Reshaping a nanobody against a bacterial ASCH domain

A tyrosine was the only aromatic residue in the binding site, a surface of strands and loops rich in isoleucine, lysine and arginine. The target was a bacterial ASCH domain-containing protein, and the binder was a nanobody. All structures and outcomes described here came from computation, and none was checked in the laboratory.

Target sequence: MKTIEISREWNFGQNKVLADKLKQLVLNGNKKATTGLYYERKKIPKVGDYKIILDSDEKPSCIIRCTNVEIKPFLEVDYDFIEKEGEGDKDIEEWREKHRKFFNLESDKVKVICEEFEVVSRK

Starting nanobody: QVQLVESGGGLVQVGGSLRLSCVVSGSVPELIIMGWYRQAPGKRREMVADIFFGGNTNYAGSVKGRFTISRDNAKKTSYLQMNNVKPEDTGVYYCRLYSGRDYWGQGTQVTVSS

Folding the sequences together gives this model.
């Protein structure tokens, strides 16, 4: 059966203030991308997938649609992508430090999933 | 318990119009996606139309321009306006609600007669 299926619902983490900030960046169009950690057998987003962004109270805020997906080495993420992520990082090293902490990395020798998206419905 | 109750199905002449309604009763957190799907004999259930909580709509190509989905959030209701119906529109029409999971109605028969 072919439906418009929601592939994932998530918020941007446990910190309510940060999660709400990142959600607002998506809603205002400044945040058009997200980065996830890659590992073998991880379900990879597909272009055209629909997802729901939850607020810090776990209530739906918007629906996004995936427009691009790339798996690449963590150290090969470039500033053009970081600008699409729209989180206010000054340079690539600031972005890397934030993501090392966020992913709890023991090594930079990892791959990441770079997903780009557009908002298709707002609450 | 969540229930989706369809109404408005029945017999309609080719080229005619019919309006389906679906009322959501019971406790649900959010009415994220409301939709209409149909199943003809011997075929798989297929999407007819979906409407997101923001009002954005999606239609199957075979009904685009003839059918209109709408929703009334205050009444927890979705509507499918079927205009210029064709014999190919015959089938059981199911109301869909996505609210963390999918919920389905029991279906209402639409039969297009020549």

Each design was compared with the baseline, the best design up to that point. Edited residues belong to the binder, and their contact partners to the target.

The first design combined p.Asn56Val in CDR2 with p.Gly100Ala in CDR3. Asn56 had hydrogen-bonded to target Ser121 and the Val120 backbone, while Gly100 grazed Glu9. Computed binding went down. Valine still rested on Ser121, but its side chain cannot form hydrogen bonds, a plausible part of the cost.

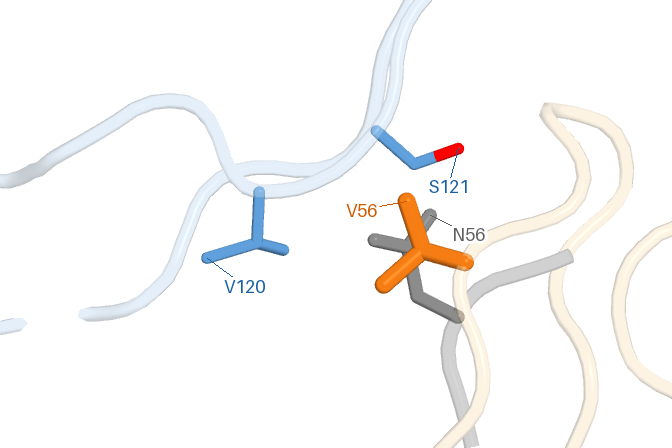
The p.Asn56Val edit beside target Val120 and Ser121, with the old side chain gray, the new one orange and target residues blue. Dashes in these pictures mark polar contacts in a single prediction; the text goes by what most predictions agree on, which may be fewer bonds.

The second design made p.Asn56Gln alone, replacing the same partner of target Val120 and Ser121. Predicted affinity increased, and this became the baseline. Glutamine lost the backbone bond but kept the bond to Ser121 and lay against both residues, so its extra methylene probably improved packing.

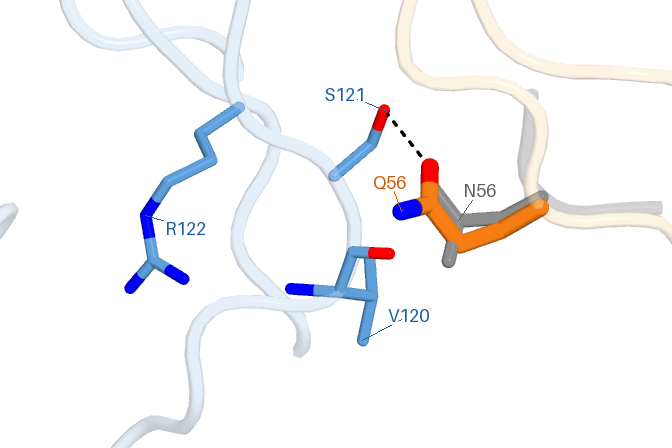
The p.Asn56Gln edit with target Val120, Ser121 and Arg122.

In CDR3, p.Arg96Leu was paired with p.Gly100Arg. Arg96 had bonded to the backbone of target Ile4, and Gly100 scarcely reached Glu9. The pair was predicted to be damaging. Arg100 found the target Glu58 backbone, but Leu96 made no lasting contact and binder Gln56 lost its Ser121 bond, apparently an unfavorable exchange.

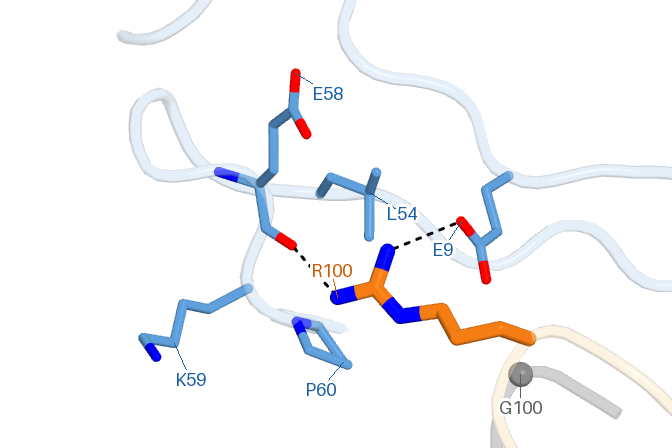
The p.Gly100Arg edit with target Glu9, Glu58 and Lys59.

Next came p.Phe53Asn with p.Gly100Thr. Unlike the peripheral Gly100, Phe53 in CDR2 had nestled among target Pro60, Cys62, Ile63 and Ser121 through Lys123. This was a far poorer predicted binder, with no reliable placement on the target. A small amide probably could not replace the ring's broad nonpolar surface, although the edits were not separated.

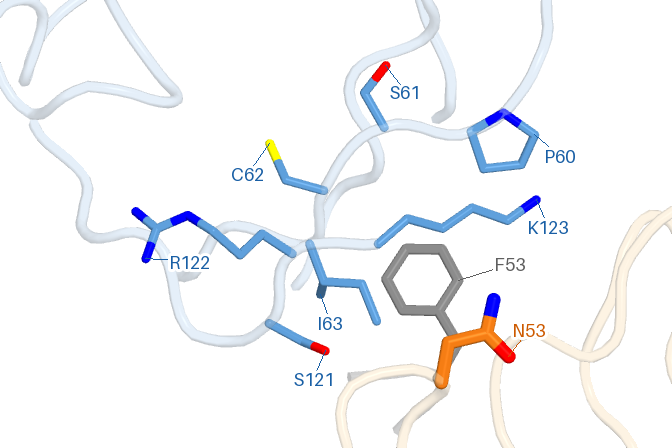
The p.Phe53Asn edit, overlaid on the earlier pose, with target Pro60 through Ile63 and Ser121 through Lys123.

The fifth design joined p.Phe52Leu and p.Gln56Asp in CDR2. Phe52 had touched target Ile4, Tyr50, Ile63, Val120 and Ser121, with Gln56 bonded to Ser121. Computed binding went up, and both edits were carried forward. Leu52 retained all those partners except Ile4, Asp56 kept the hydrogen bond, and binder Ile33 shifted from target Ile6 to Ile4, Tyr50 and Ile63. The smaller leucine may have made room for it, while aspartate may have suited the basic surroundings.

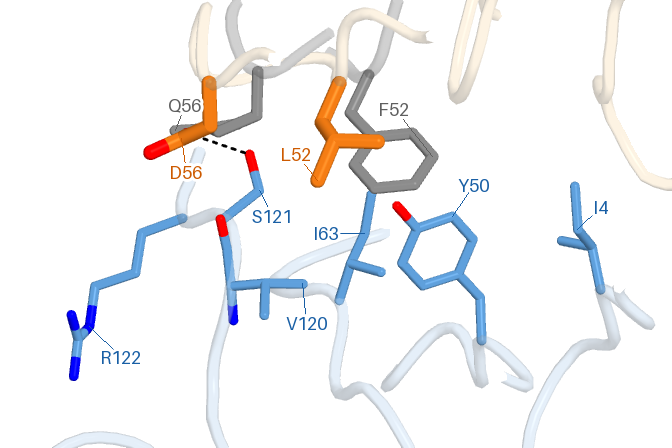
The p.Phe52Leu and p.Gln56Asp edits with target Ile4, Tyr50, Ile63, Val120 and Ser121.

The edits p.Ile33Leu and p.Asp56Leu then altered that CDR1 contact with target Ile4, Tyr50 and Ile63, along with the partner of Ser121. Predicted affinity decreased sharply, and no dependable pose emerged. Either the changed branching at 33 or the loss of a polar group at 56 could have been responsible.

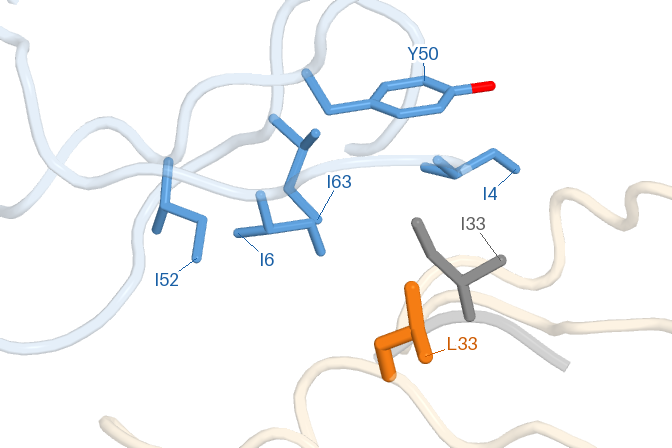
The p.Ile33Leu edit with target Ile4, Ile6, Tyr50, Ile52 and Ile63.

The single edit p.Asn58Phe replaced a CDR2 amide that now hydrogen-bonded to target Tyr50 and Arg65. It was predicted to destabilize the complex. The ring leaned on Arg65 and Val120, but both bonds disappeared, as did a salt bridge from binder Asp50 to target Lys2. Packing seemingly did not repay these polar losses.

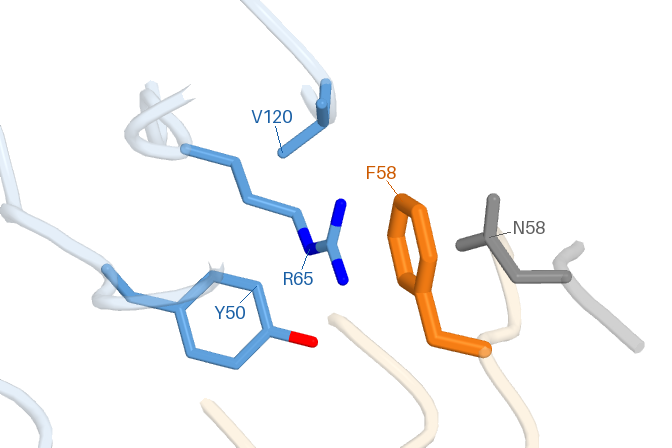
The p.Asn58Phe edit with target Tyr50, Arg65 and Val120.

The eighth design enlarged two neighbors through p.Leu52Phe and p.Phe53Trp. Leu52 had covered target Tyr50, Ile63, Val120 and Ser121, and Phe53 the patch between Pro60 and Lys123. Computed binding went down steeply. The binder could not be placed with confidence, so crowding remained only a possible explanation.

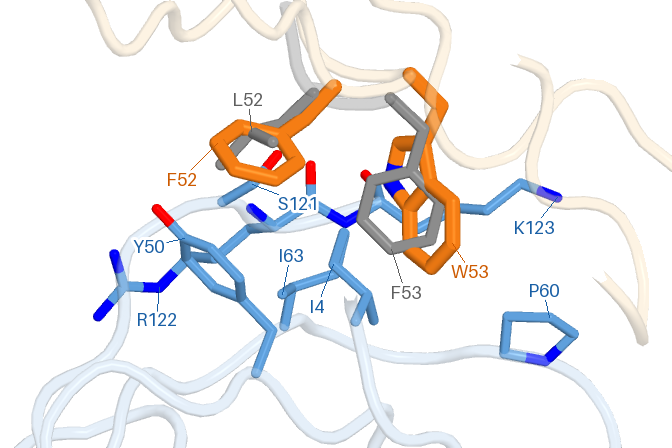
The p.Leu52Phe and p.Phe53Trp edits with target Tyr50, Pro60, Ile63 and Ser121 through Lys123.

With p.Asp56His, only the residue bonded to and resting on target Ser121 changed. The edit was predicted to be severely damaging and gave no trustworthy pose. Histidine can form hydrogen bonds, so its rigid bulk, perhaps together with the loss of negative charge, was the likelier problem.

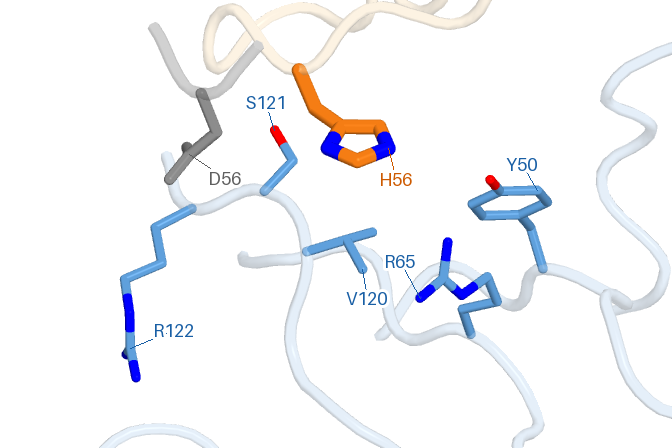
The p.Asp56His edit with target Tyr50, Arg65 and Val120 through Arg122.

The tenth design combined p.Phe53Trp with p.Asn58Glu. Phe53 had spanned target Pro60 through Ile63 and Ser121 through Lys123, while Asn58 bonded to Tyr50 and Arg65. The result was a much poorer predicted binder. Yet Trp53 gained hydrogen bonds to Ser121 and the Arg122 backbone, and Glu58 formed salt bridges with Lys2 and Arg65. These attractive contacts did not explain the outcome.

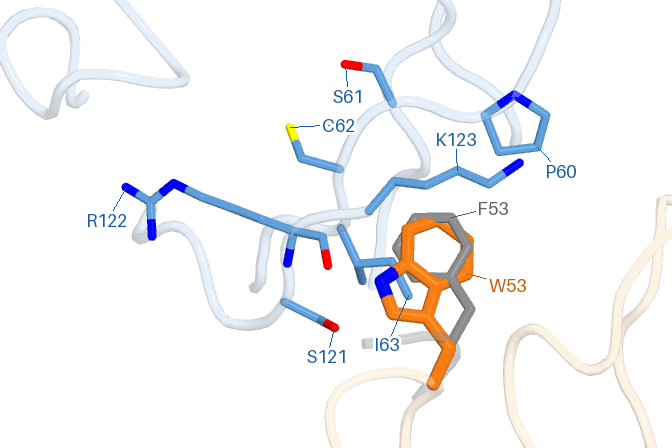
The p.Phe53Trp edit with target Pro60 through Ile63 and Ser121 through Lys123.

Another design paired p.Phe53Glu, in that same patch, with p.Tyr98Asn in CDR3. Tyr98 had lain against target Ile4, Glu5 and Ile52 and bonded to the Ile6 backbone. Predicted affinity decreased greatly, leaving the pose uncertain. Replacing two rings with smaller polar groups probably removed too much nonpolar packing.

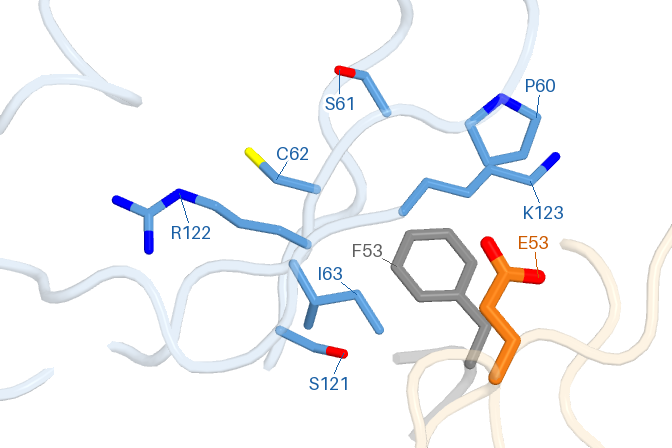
The p.Phe53Glu edit, overlaid on the earlier pose, with target Pro60 through Ile63 and Ser121 through Lys123.

The twelfth design introduced p.Gly55Tyr in CDR2 and p.Gly100Asp in CDR3, where the glycines had only brushed target Ser121 and Ile6, respectively. The pair was predicted to be advantageous and entered the baseline. Tyr55 still hardly met the target, but Asp100 made a backbone hydrogen bond to Arg8. Binder Tyr37 in the framework also left target Met1 for Thr3 and a bond to the Ile4 backbone. Subtle reseating may have helped, though neither edit could be credited alone.

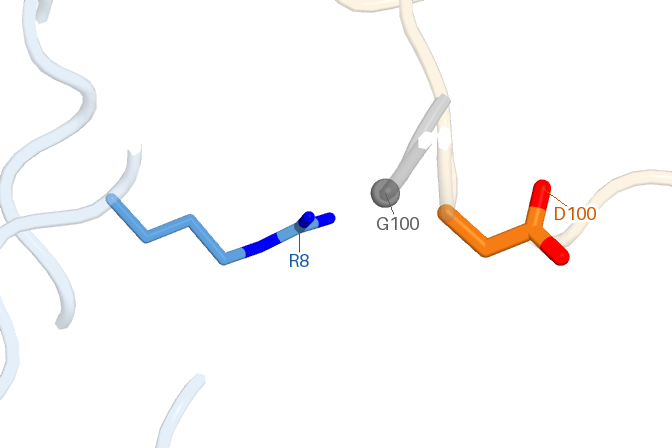
The p.Gly100Asp edit beside target Arg8, with the old binder overlaid on the new pose.

In CDR1, p.Glu30Asp was combined with p.Ile32Asp. Glu30 had touched target Pro60 and formed a salt bridge with Lys123, while Ile32 covered Ile52, Pro60 and Ile63. These edits were predicted to destabilize the complex strongly. The binder adopted a different pose, with Asp30 just reaching Met1 and Asp32 lacking a stable partner. A carboxylate was presumably ill suited to the hydrophobic patch Ile32 had occupied.

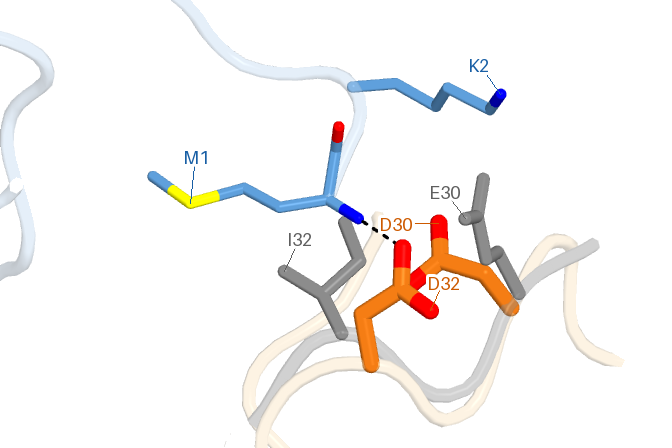
The p.Glu30Asp and p.Ile32Asp edits with target Met1 and Lys2, the old binder overlaid on the new pose.

The CDR3 edits p.Arg96Glu and p.Ser99Ala followed. Arg96 had bonded to the target Ile4 backbone and rested on Ile6, and the Ser99 backbone had bonded to Arg8. Computed binding went down. Both positions largely disengaged, and binder Tyr37 lost its bond to Ile4. Glutamate cannot stand in for arginine as a hydrogen-bond donor, which may have contributed, as with leucine earlier.

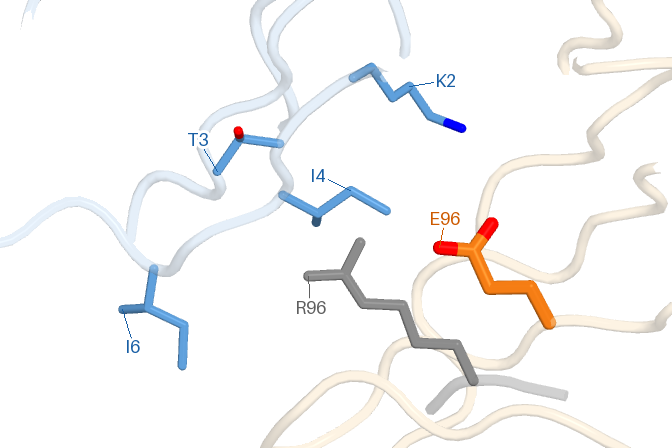
The p.Arg96Glu edit with target Lys2, Thr3, Ile4 and Ile6.

The fifteenth design brought together p.Glu30Asp and p.Phe53Trp, at positions that had both touched target Pro60 and Lys123. It was a far poorer predicted binder. Asp30 kept the salt bridge but lost its packing, Trp53 stayed on its patch, and binder Tyr37 and Ser99 lost their hydrogen bonds. The shorter acid or the larger ring may have disturbed the wider fit.

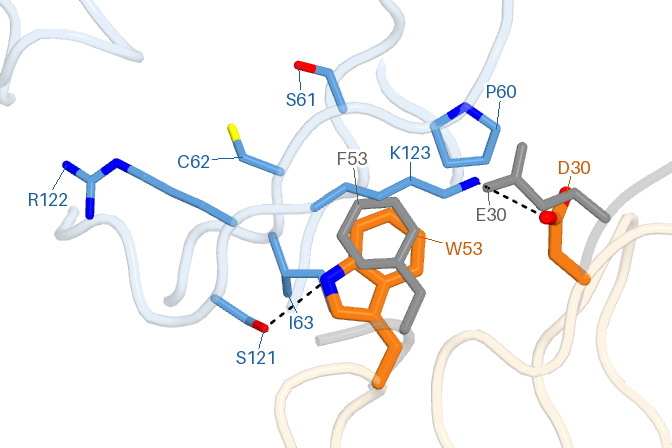
The p.Glu30Asp and p.Phe53Trp edits with target Pro60 through Ile63 and Ser121 through Lys123.

Two CDR2 aspartates changed in p.Asp50Tyr and p.Asp56Glu. They had hydrogen-bonded to target Tyr50 and Ser121, respectively. Predicted affinity decreased markedly. Both replacements preserved those bonds, but binder Asn58 lost its bonds to target Tyr50 and Arg65, suggesting that added bulk disrupted the neighboring polar network.

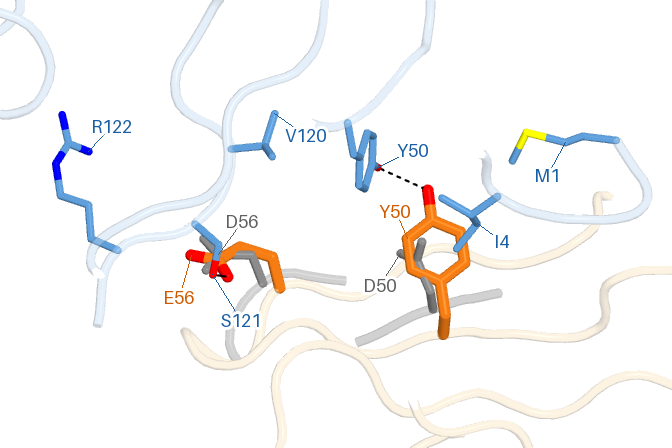
The p.Asp50Tyr and p.Asp56Glu edits with target Ile4, Tyr50, Val120 and Ser121.

The edits p.Asp50Ser and p.Phe53Ser shortened the partner of target Tyr50 and the residue lying between Pro60 and Lys123. Together they were predicted to be highly damaging, and no convincing complex was modelled. Loss of the ring was again a likely contributor.

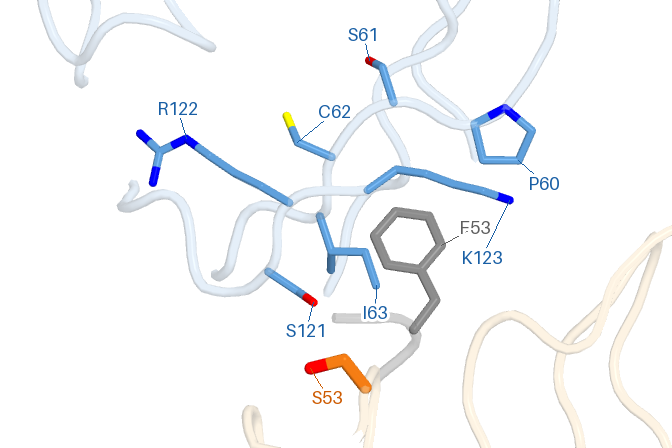
The p.Phe53Ser edit, overlaid on the earlier pose, with target Pro60 through Ile63 and Ser121 through Lys123.

The eighteenth design paired p.Ile33Leu with p.Leu52Phe. Both old residues had touched target Tyr50 and Ile63, and Ile33 also reached Ile6. Computed binding went down substantially. Phe52 kept the partners of Leu52, whereas Leu33 retained only Ile6, suggesting that these two side chains needed complementary shapes to share the surface.

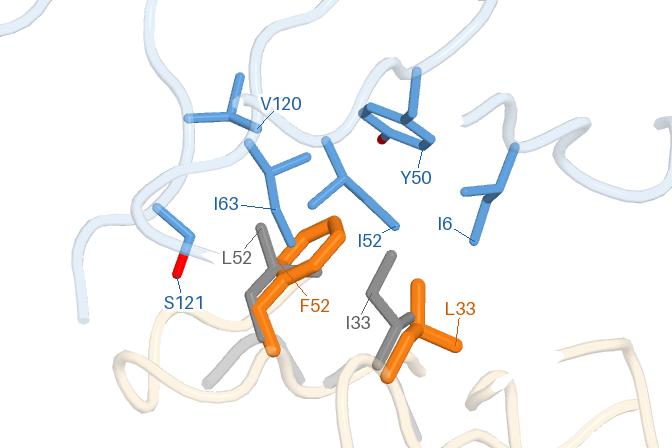
The p.Ile33Leu and p.Leu52Phe edits with target Ile6, Tyr50, Ile63 and Val120.

The best design overall was the twelfth, a far better predicted binder than the start, from which it differed by p.Phe52Leu, p.Gly55Tyr, p.Asn56Asp and p.Gly100Asp.

Final nanobody: QVQLVESGGGLVQVGGSLRLSCVVSGSVPELIIMGWYRQAPGKRREMVADILFGYDTNYAGSVKGRFTISRDNAKKTSYLQMNNVKPEDTGVYYCRLYSDRDYWGQGTQVTVSS

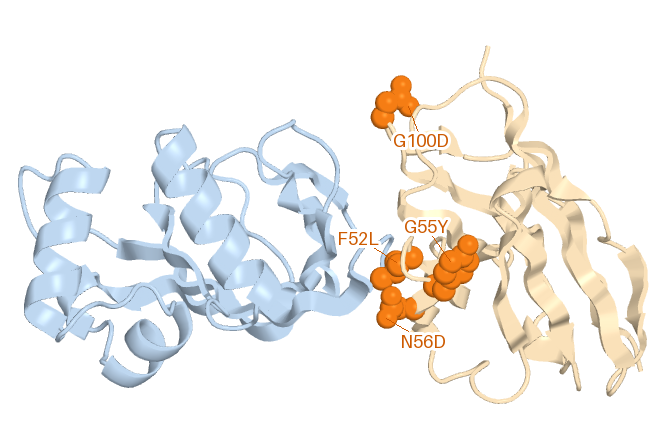
The whole final complex, with the target pale blue, the binder pale orange and side chains differing from the start as orange spheres.

Against this target, the predictions favored a closely fitted hydrophobic center. Binder Phe53 lay between target Pro60 and the C-terminal residues, while binder Ile32, Ile33 and Leu52 gathered around target Ile63. Every design that made position 53 larger, smaller or charged fared much worse, though each carried a second edit.

Around that center, the predictions favored polar partners: binder Asp56 for target Ser121, binder Asp50 and Asn58 for the target Tyr50 and Arg65 region, binder Arg96 for the target Ile4 backbone, and binder Glu30 for target Lys123. Binder Tyr55 and Asp100 were favored as a pair, with the CDR3 backbone meeting target Arg8. The clearest things to avoid in the binder were histidine at 56 and phenylalanine at 58. Paired edits also argued against nonpolar residues at 56, an acid at 32, leucine at 33, phenylalanine at 52 and the removal of arginine at 96.